The surface of beta-microseminoprotein that the binder covers is made largely of β-strands, drawn from near the N-terminus, the later middle of the chain and the C-terminus, together with the loop residues beside them. The target comes from a frog of the Neobatrachia, and the binder is an 82-residue minibinder that meets it mainly through its third strand and second helix. All structures and outcomes here are computed predictions, and experiments might show different effects on binding.

The target sequence is: MKVLLALGVVLALYLEQCSAYCSYGQLSLDSKRKPVCIHNGEVHKIDTDWPSGCEKCSCRKTGMQCCAEIETPSMYDKENCEAIFHEDTCSYTVTRKDNPSVKCEVLAMIG

The starting design is: SLRREREKQLFFRLLKRQIRENRERFRPIEKAGMLYQPGPDNALIIFYMNDGSIKIKKVSFPPLTEKQMSEVAEDLAKKAVQ

Here is the predicted structure of the unmutated complex.
């Protein structure tokens, strides 16, 4: 029952803010029983935002949200091609192992 | 189209099978669901994690074989547990 209510809230947030590249966490309590977000062992107060690598994270009364618009290659010729993540652009390139200047075809992506 | 919707349902069944058959590897995933998605080449998957968090992932793919879909489903489950 409570899980179904949480699903309804997450779906409503998705419909209005919509990003398929997001994760959502529950609030935690600090030592004074105040609601906070805990992310990678760090405490963040309600109504704050912070970067975490290629993600943008936020703490709100509705919970913690971290989003990154990264498409991860899933289906390509893994024998002759390699996928390399570039933190400066927060994106993948998929190129031939024997000639990195030649791009490979990618059939499926995961966000 | 009805064909694309059928393919998305097949993909979701293959995803659930991957999680079930590799339970130890994907133990952080409590369950998965498929959200409505108006786009023809996309499926939105919601993962309910054992720690109470929720992850929403998008999969973009052209028509694929069942074996290819199963491989993409495995990759999706891997990304969810990272």
């Amino acid at each position: 029952m409570k899980v179904l209510l949480a699903l309804g809230v997450v779906l409503a947030l998705y419909l209005e803010q919509c990003s398929a590249y997001c994760s959502y966490g529950q609030l935690s309590l600090d030592s004074k029983r105040k609601p906070v977000c805990i992310h990678n062992g760090e405490v963040h107060k309600i109504d704050t935002d912070w970067p975490s690598g290629c993600e943008k994270c936020s703490c709100r009364k509705t919970g913690m949200q971290c989003c990154a618009e990264i498409e991860t290659p899933s289906m390509y010729d893994k024998e002759n091609c390699e996928a390399i993540f570039h933190e400066d652009t927060c994106s993948y390139t998929v190129t031939r192992k024997d000639n990195p200047s030649v791009k490979c075809e990618v059939l499926a992506m995961i966000g | 189209s009805l064909r694309r919707e059928r393919e998305k349902q097949l993909f979701f069944r293959l995803l659930k099978r991957q999680i079930r058959e590799n339970r130890e590897r994907f133990r952080p995933i409590e369950k998965a669901g498929m959200l409505y998605q108006p786009g023809p080449d996309n499926a939105l998957i919601i993962f309910y994690m054992n720690d109470g968090s929720i992850k929403i992932k998008k999969v973009s793919f052209p028509p694929l074989t069942e074996k290819q879909m199963s491989e993409v489903a495995e990759d999706l489950a891997k990304k969810a547990v990272q």

Each variant is made from the best design so far, called the incumbent, and is judged against it.

The first substitution, Lys79Leu in the binder's second helix, is predicted to be very harmful. Lys79 rests against Thr72 and Ile110 of the target, whereas the leucine variant cannot be placed on the target with confidence. Leucine might seem a natural partner for isoleucine, but the site may prefer a long, flexible side chain with a charged tip.

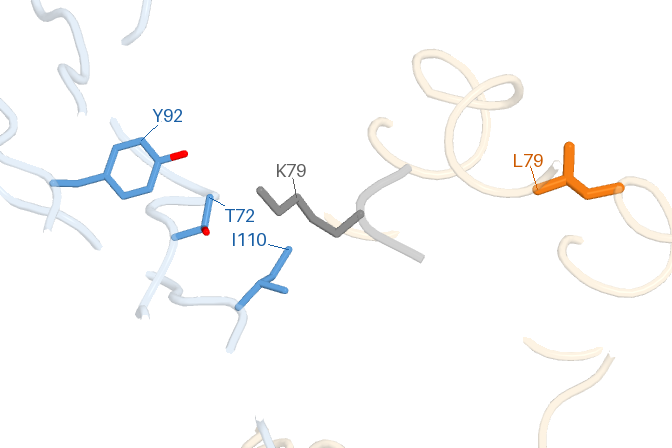
Lys79Leu is overlaid on the earlier design's pose, with the old side chain in gray, the new one in orange and target residues Thr72, Tyr92 and Ile110 in blue. These views use one predicted model apiece and draw its polar contacts as dashes; some don't hold up in repeat predictions, and the text doesn't count them.

Glu71Leu, in the same helix, is predicted to be harmless, with no clear gain. Both glutamate and leucine lie against the target's Met75, which suggests that this contact does not need a negative charge. The starting design remains the incumbent.

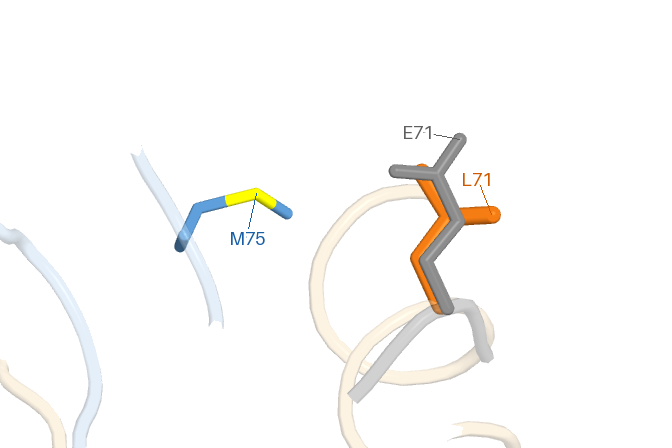
Glu71Leu is shown with the target's Met75.

In the binder's second strand, Tyr48Phe is predicted to be severely harmful. Tyr48 has no stable contact with the target, yet removing its hydroxyl leaves no reliable binding mode. The interface contacts do not explain this result.

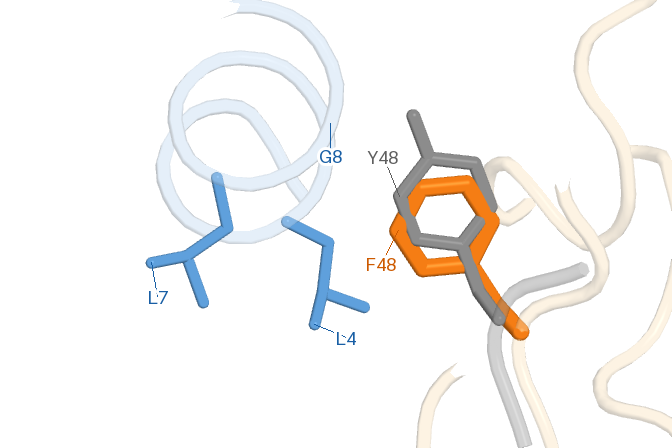
Tyr48Phe appears with target residues Leu4, Leu7 and Gly8.

The prediction for Lys58Met, in the third strand, is that it is very harmful. Lys58 forms a salt bridge with the target's Glu71 and a backbone hydrogen bond with its Gly111, while the variant's placement is uncertain. Methionine has the same backbone and a similar reach, so the missing charge is the likely cause.

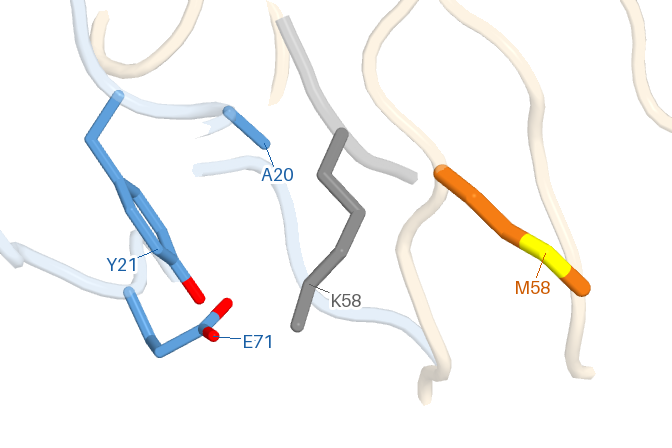
Lys58Met is laid onto the earlier pose beside the target's Ala20, Tyr21 and Glu71.

Gln37Phe, in a binder loop, is also predicted to be highly harmful. The glutamine only grazes the target's Tyr14, and with phenylalanine no well-defined complex emerges. So slight a contact does not account for the loss, but a nearby aromatic ring is evidently no guarantee of useful stacking.

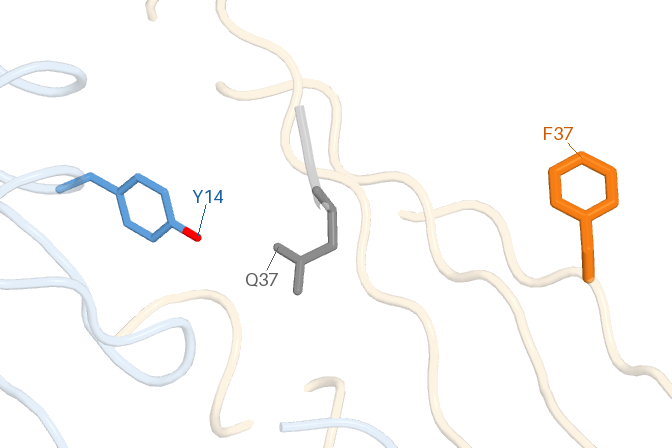
Gln37Phe is superimposed on the earlier pose, with the target's Tyr14.

Ser53Thr, in the third strand, is predicted to be harmless, leaving the design about level. Serine lightly touches the target's Tyr24 and Gly25, and threonine is similarly peripheral to Ser23 and Tyr24. Elsewhere, binder Lys58 gains contact with the target's Tyr21. The added methyl group seems to fit without contributing much, and it is not carried forward.

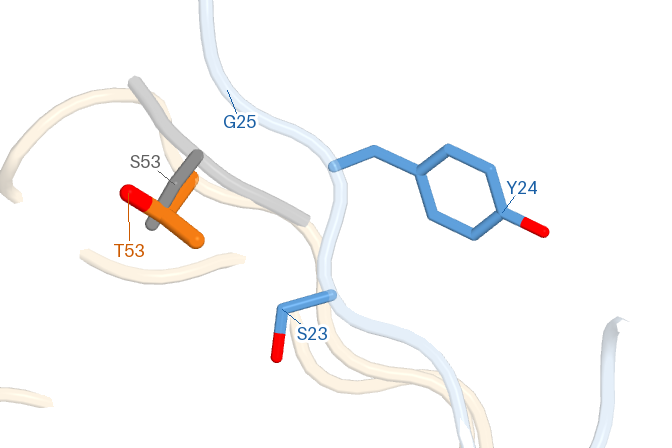
Ser53Thr is drawn with target residues Ser23, Tyr24 and Gly25.

Back in the second helix, Asp75Ser is predicted to be very harmful. Asp75 hydrogen-bonds to the target's Ser74 and forms a salt bridge with its Lys78, but the variant has no dependable position on the target. Serine is shorter and uncharged, so it probably cannot replace these interactions despite being polar.

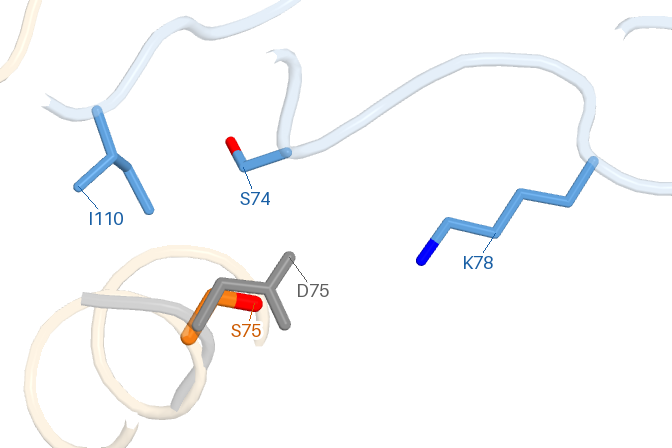
Asp75Ser is shown beside the target's Ser74, Lys78 and Ile110.

Together, Ser53Asn in the third strand and Lys79Arg in the second helix are predicted to be severely harmful. In the incumbent, Ser53 skims the target's Tyr24 and Gly25, and Lys79 lies against its Thr72 and Ile110. The variant yields no trustworthy complex, although one substitution preserves polarity and the other charge. Because they come together, neither can be blamed individually.

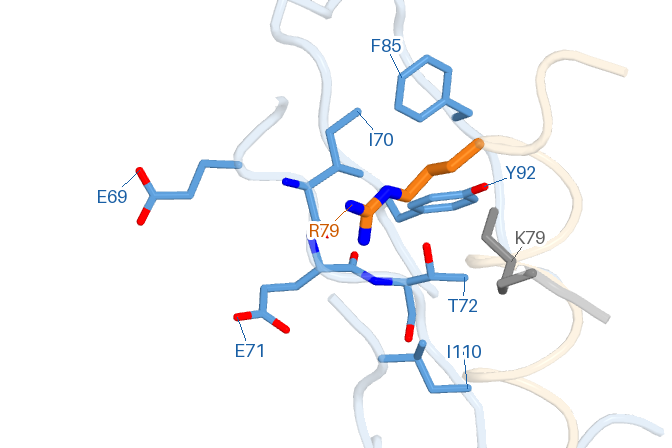
Lys79Arg is overlaid on the earlier pose among target residues including Glu69, Glu71, Thr72 and Ile110.

Ile56Ser, in the third strand, is predicted to be harmful. Ile56 pairs its backbone with that of the target's Cys22 and sets its side chain against Tyr24. Serine keeps the pairing and adds a side-chain hydrogen bond to the Cys22 backbone, but loses the contact with the ring. Nonpolar packing appears to be worth more here than the added polar bond.

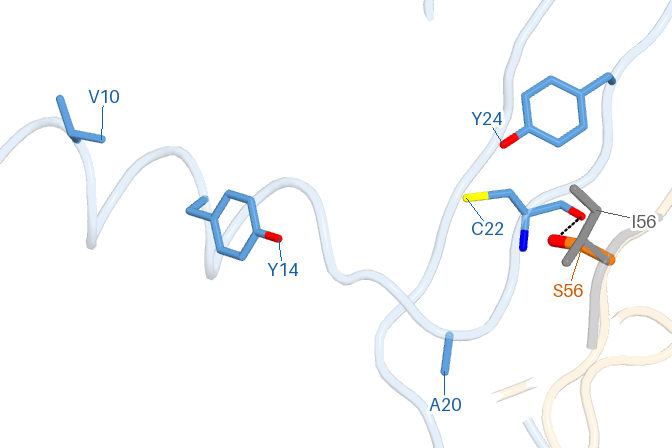
Ile56Ser appears with target residues including Ala20, Cys22 and Tyr24.

Leu64Phe, in the loop before the second helix, is predicted to be highly harmful. Leucine makes only glancing contact with the target's Leu107 and Ala108, and the phenylalanine variant has no clear binding mode. A larger, rigid ring may not fit this loop, although the contacts do not establish that.

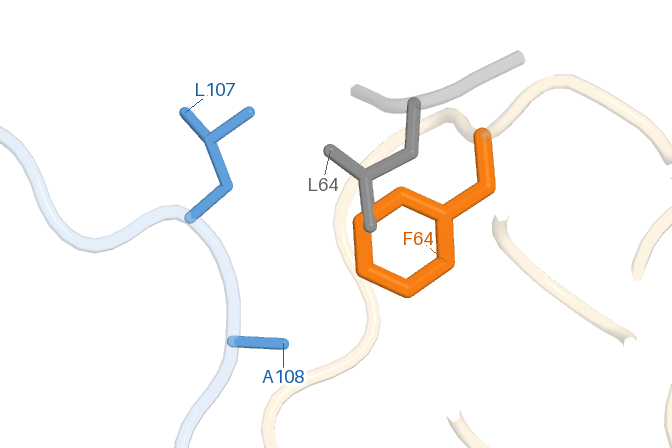
Leu64Phe is shown with the target's Leu107 and Ala108.

Ile56Val, in the third strand, is predicted to be helpful. Valine retains the backbone hydrogen bond to the target's Cys22, and in this model its side chain meets Cys18 in place of Tyr24. Unlike serine, it remains nonpolar and β-branched, properties that suit a strand, and its smaller size may let the chains fit together more easily. This variant becomes the incumbent.

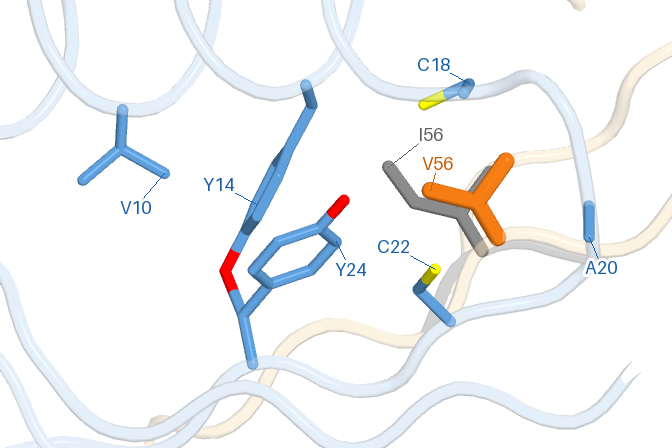
Ile56Val is drawn among target residues including Cys18, Cys22 and Tyr24.

On this new background, the helix substitution Asp75Phe is predicted to be very harmful. Phenylalanine can reproduce neither the aspartate's hydrogen bond to the target's Ser74 nor its salt bridge with Lys78, and the binder's placement becomes unreliable. Since a small polar residue and a large nonpolar one both fare badly, the carboxylate itself probably matters.

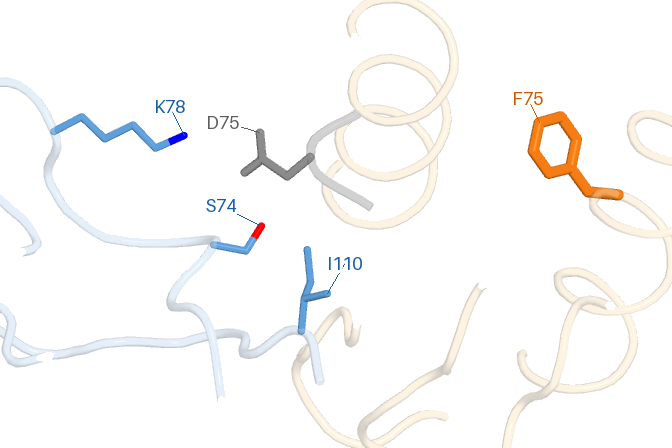
Asp75Phe is laid onto the earlier pose with the target's Ser74, Lys78 and Ile110.

Val59Met, in the third strand, is likewise predicted to be severely harmful. Val59 scarcely reaches the target's Met109, yet no convincing complex forms with methionine in its place. That contact explains little; one possibility is that the β-branched valine steadies the strand between binder Lys58 and Ser60, which both pair with the target's backbone.

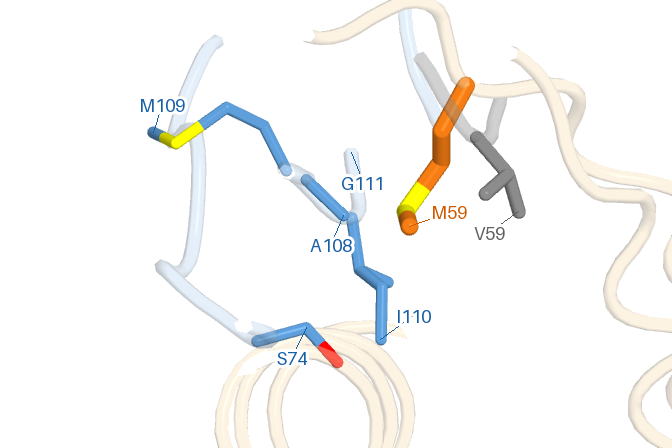
Val59Met is superimposed on the earlier pose near target residues including Ala108, Met109 and Ile110.

In the binder's second helix, Glu71Tyr is predicted to be helpful. Tyrosine preserves the contact with the target's Met75 and adds a hydrogen bond to its Lys78. Elsewhere, binder Lys57 now touches the target's Gly111 and hydrogen-bonds to its backbone, and binder Lys58 pairs with the backbone of Ala20. Leucine also removes the charge and meets Met75 without a gain, so tyrosine's reach and hydroxyl plausibly make the difference, though the two are tested on different backgrounds. Tyr71 joins Val56 in the incumbent.

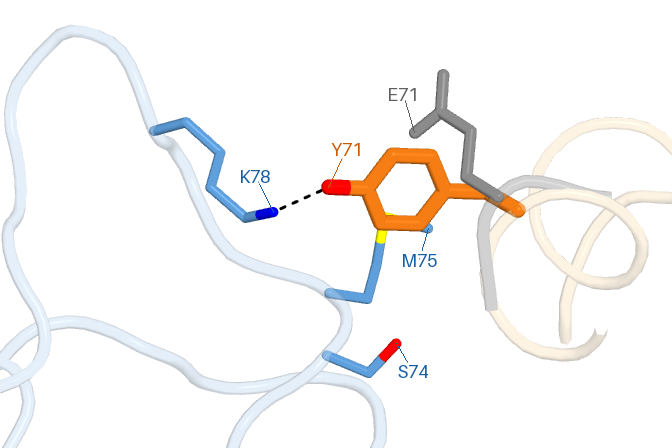
Glu71Tyr is shown with target residues Ser74, Met75 and Lys78.

The combination of Pro62Lys, in the loop after the third strand, and Lys79Arg, in the second helix, is predicted to be helpful. Pro62 simply rests on the target's Leu107. Lys62 keeps that contact and adds a backbone hydrogen bond with Leu107 and a salt bridge with Glu105, consistent with lysine having the backbone NH and positive charge that proline lacks. Arg79 reaches the target's Thr72 and Ile110, whereas Lys79 in the incumbent meets only Ile110.

Neighboring contacts shift too. Binder Leu64 and Val72 gain packing against the target's Leu107 and Ile110, respectively, while binder Lys57 and Val59 lose theirs against Gly111 and Ile110. Neither substitution is tested alone, so the credit belongs to the pair, although Arg79 is evidently acceptable in this setting. Both are carried forward.

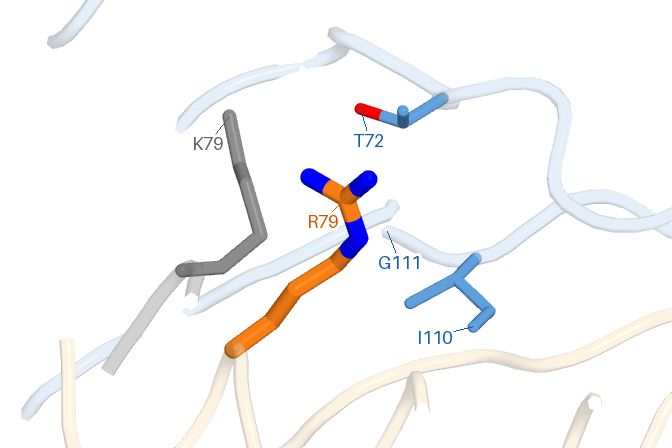
Lys79Arg appears with the target's Thr72, Ile110 and Gly111.

Asn42Arg, in the second strand, is predicted to be highly harmful. Asn42 makes no persistent contact with the target, yet the arginine variant cannot be positioned reliably. An effect on the binder's own fold is conceivable, but the contacts offer no explanation.

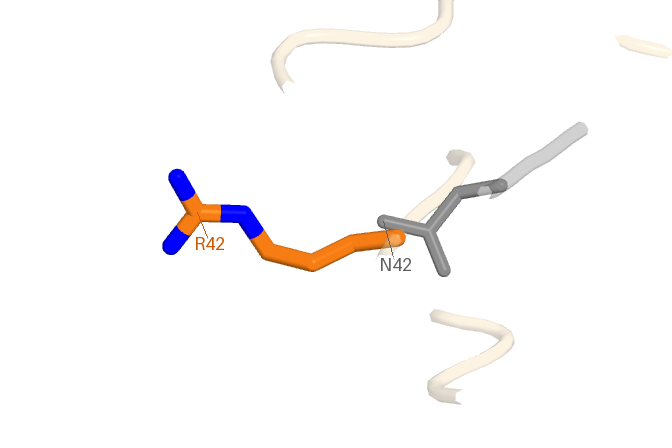
Asn42Arg is shown with no target residue close enough to be drawn.

Leu76Ala, in the second helix, is predicted to be very harmful. Leu76 sits against the target's Ile110, and shortening it to alanine leaves the complex ill-defined. The likely cost is a gap in the nonpolar cluster that the helix forms around Ile110.

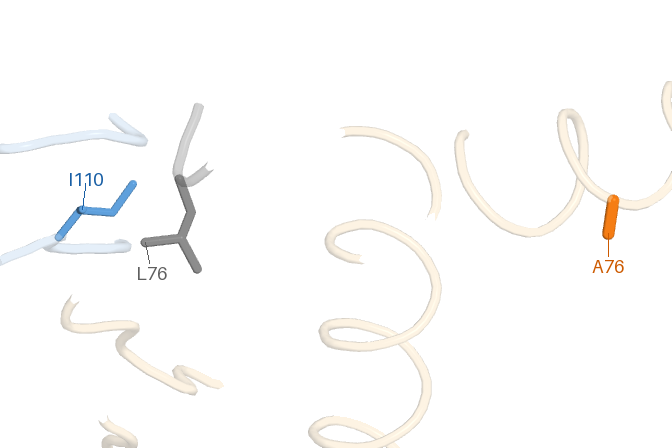
Leu76Ala is overlaid on the earlier pose beside the target's Ile110.

The best design overall therefore carries Ile56Val, Pro62Lys, Glu71Tyr and Lys79Arg. It is predicted to be far better than the starting design, and its interface is modelled with confidence.

Its sequence is: SLRREREKQLFFRLLKRQIRENRERFRPIEKAGMLYQPGPDNALIIFYMNDGSIKVKKVSFKPLTEKQMSYVAEDLAKRAVQ

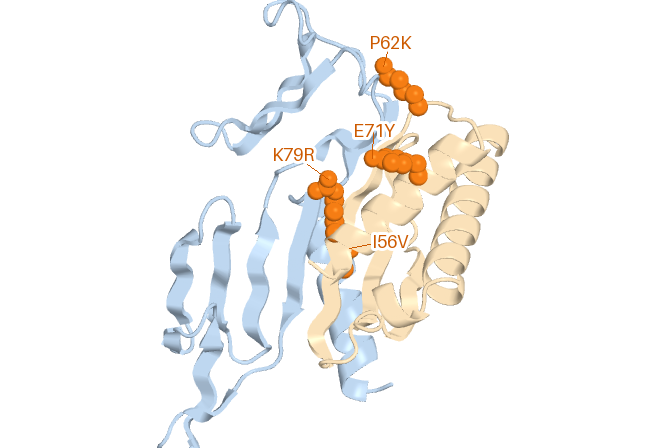
The whole final complex is shown with the target in pale blue, the binder in pale orange and the side chains that differ from the start as orange spheres.

Against this target, the predictions favor a binder that pairs backbone to backbone with the exposed strands. Binder positions 54, 56 and 58 bond to the target's Tyr24, Cys22 and Ala20, and positions 58, 60 and 62 to its Gly111, Met109 and Leu107. Along this stretch, the preferred side chains are a compact, nonpolar valine at 56 and a lysine at 58 facing the target's Glu71. A lysine at 62, facing the target's Glu105, is favored in combination with Arg79.

On the binder's helix, the predictions favor tyrosine at 71 to engage the target's Met75 and Lys78, and aspartate at 75, whose hydrogen bond to Ser74 persists in the final model although its salt bridge does not. The target's Ile110 is covered by nonpolar side chains at binder positions 72 and 76 and by a long, positively charged one at 79.

The changes to avoid, on these predictions, are removing the charge at binder positions 58, 75 or 79, giving up nonpolar packing at 56 or 76, and introducing bulkier side chains such as methionine at 59 or phenylalanine at 37 or 64. Binder Asn42 and Tyr48 are also best retained, since a residue with no steady contact with the target is not necessarily free to change.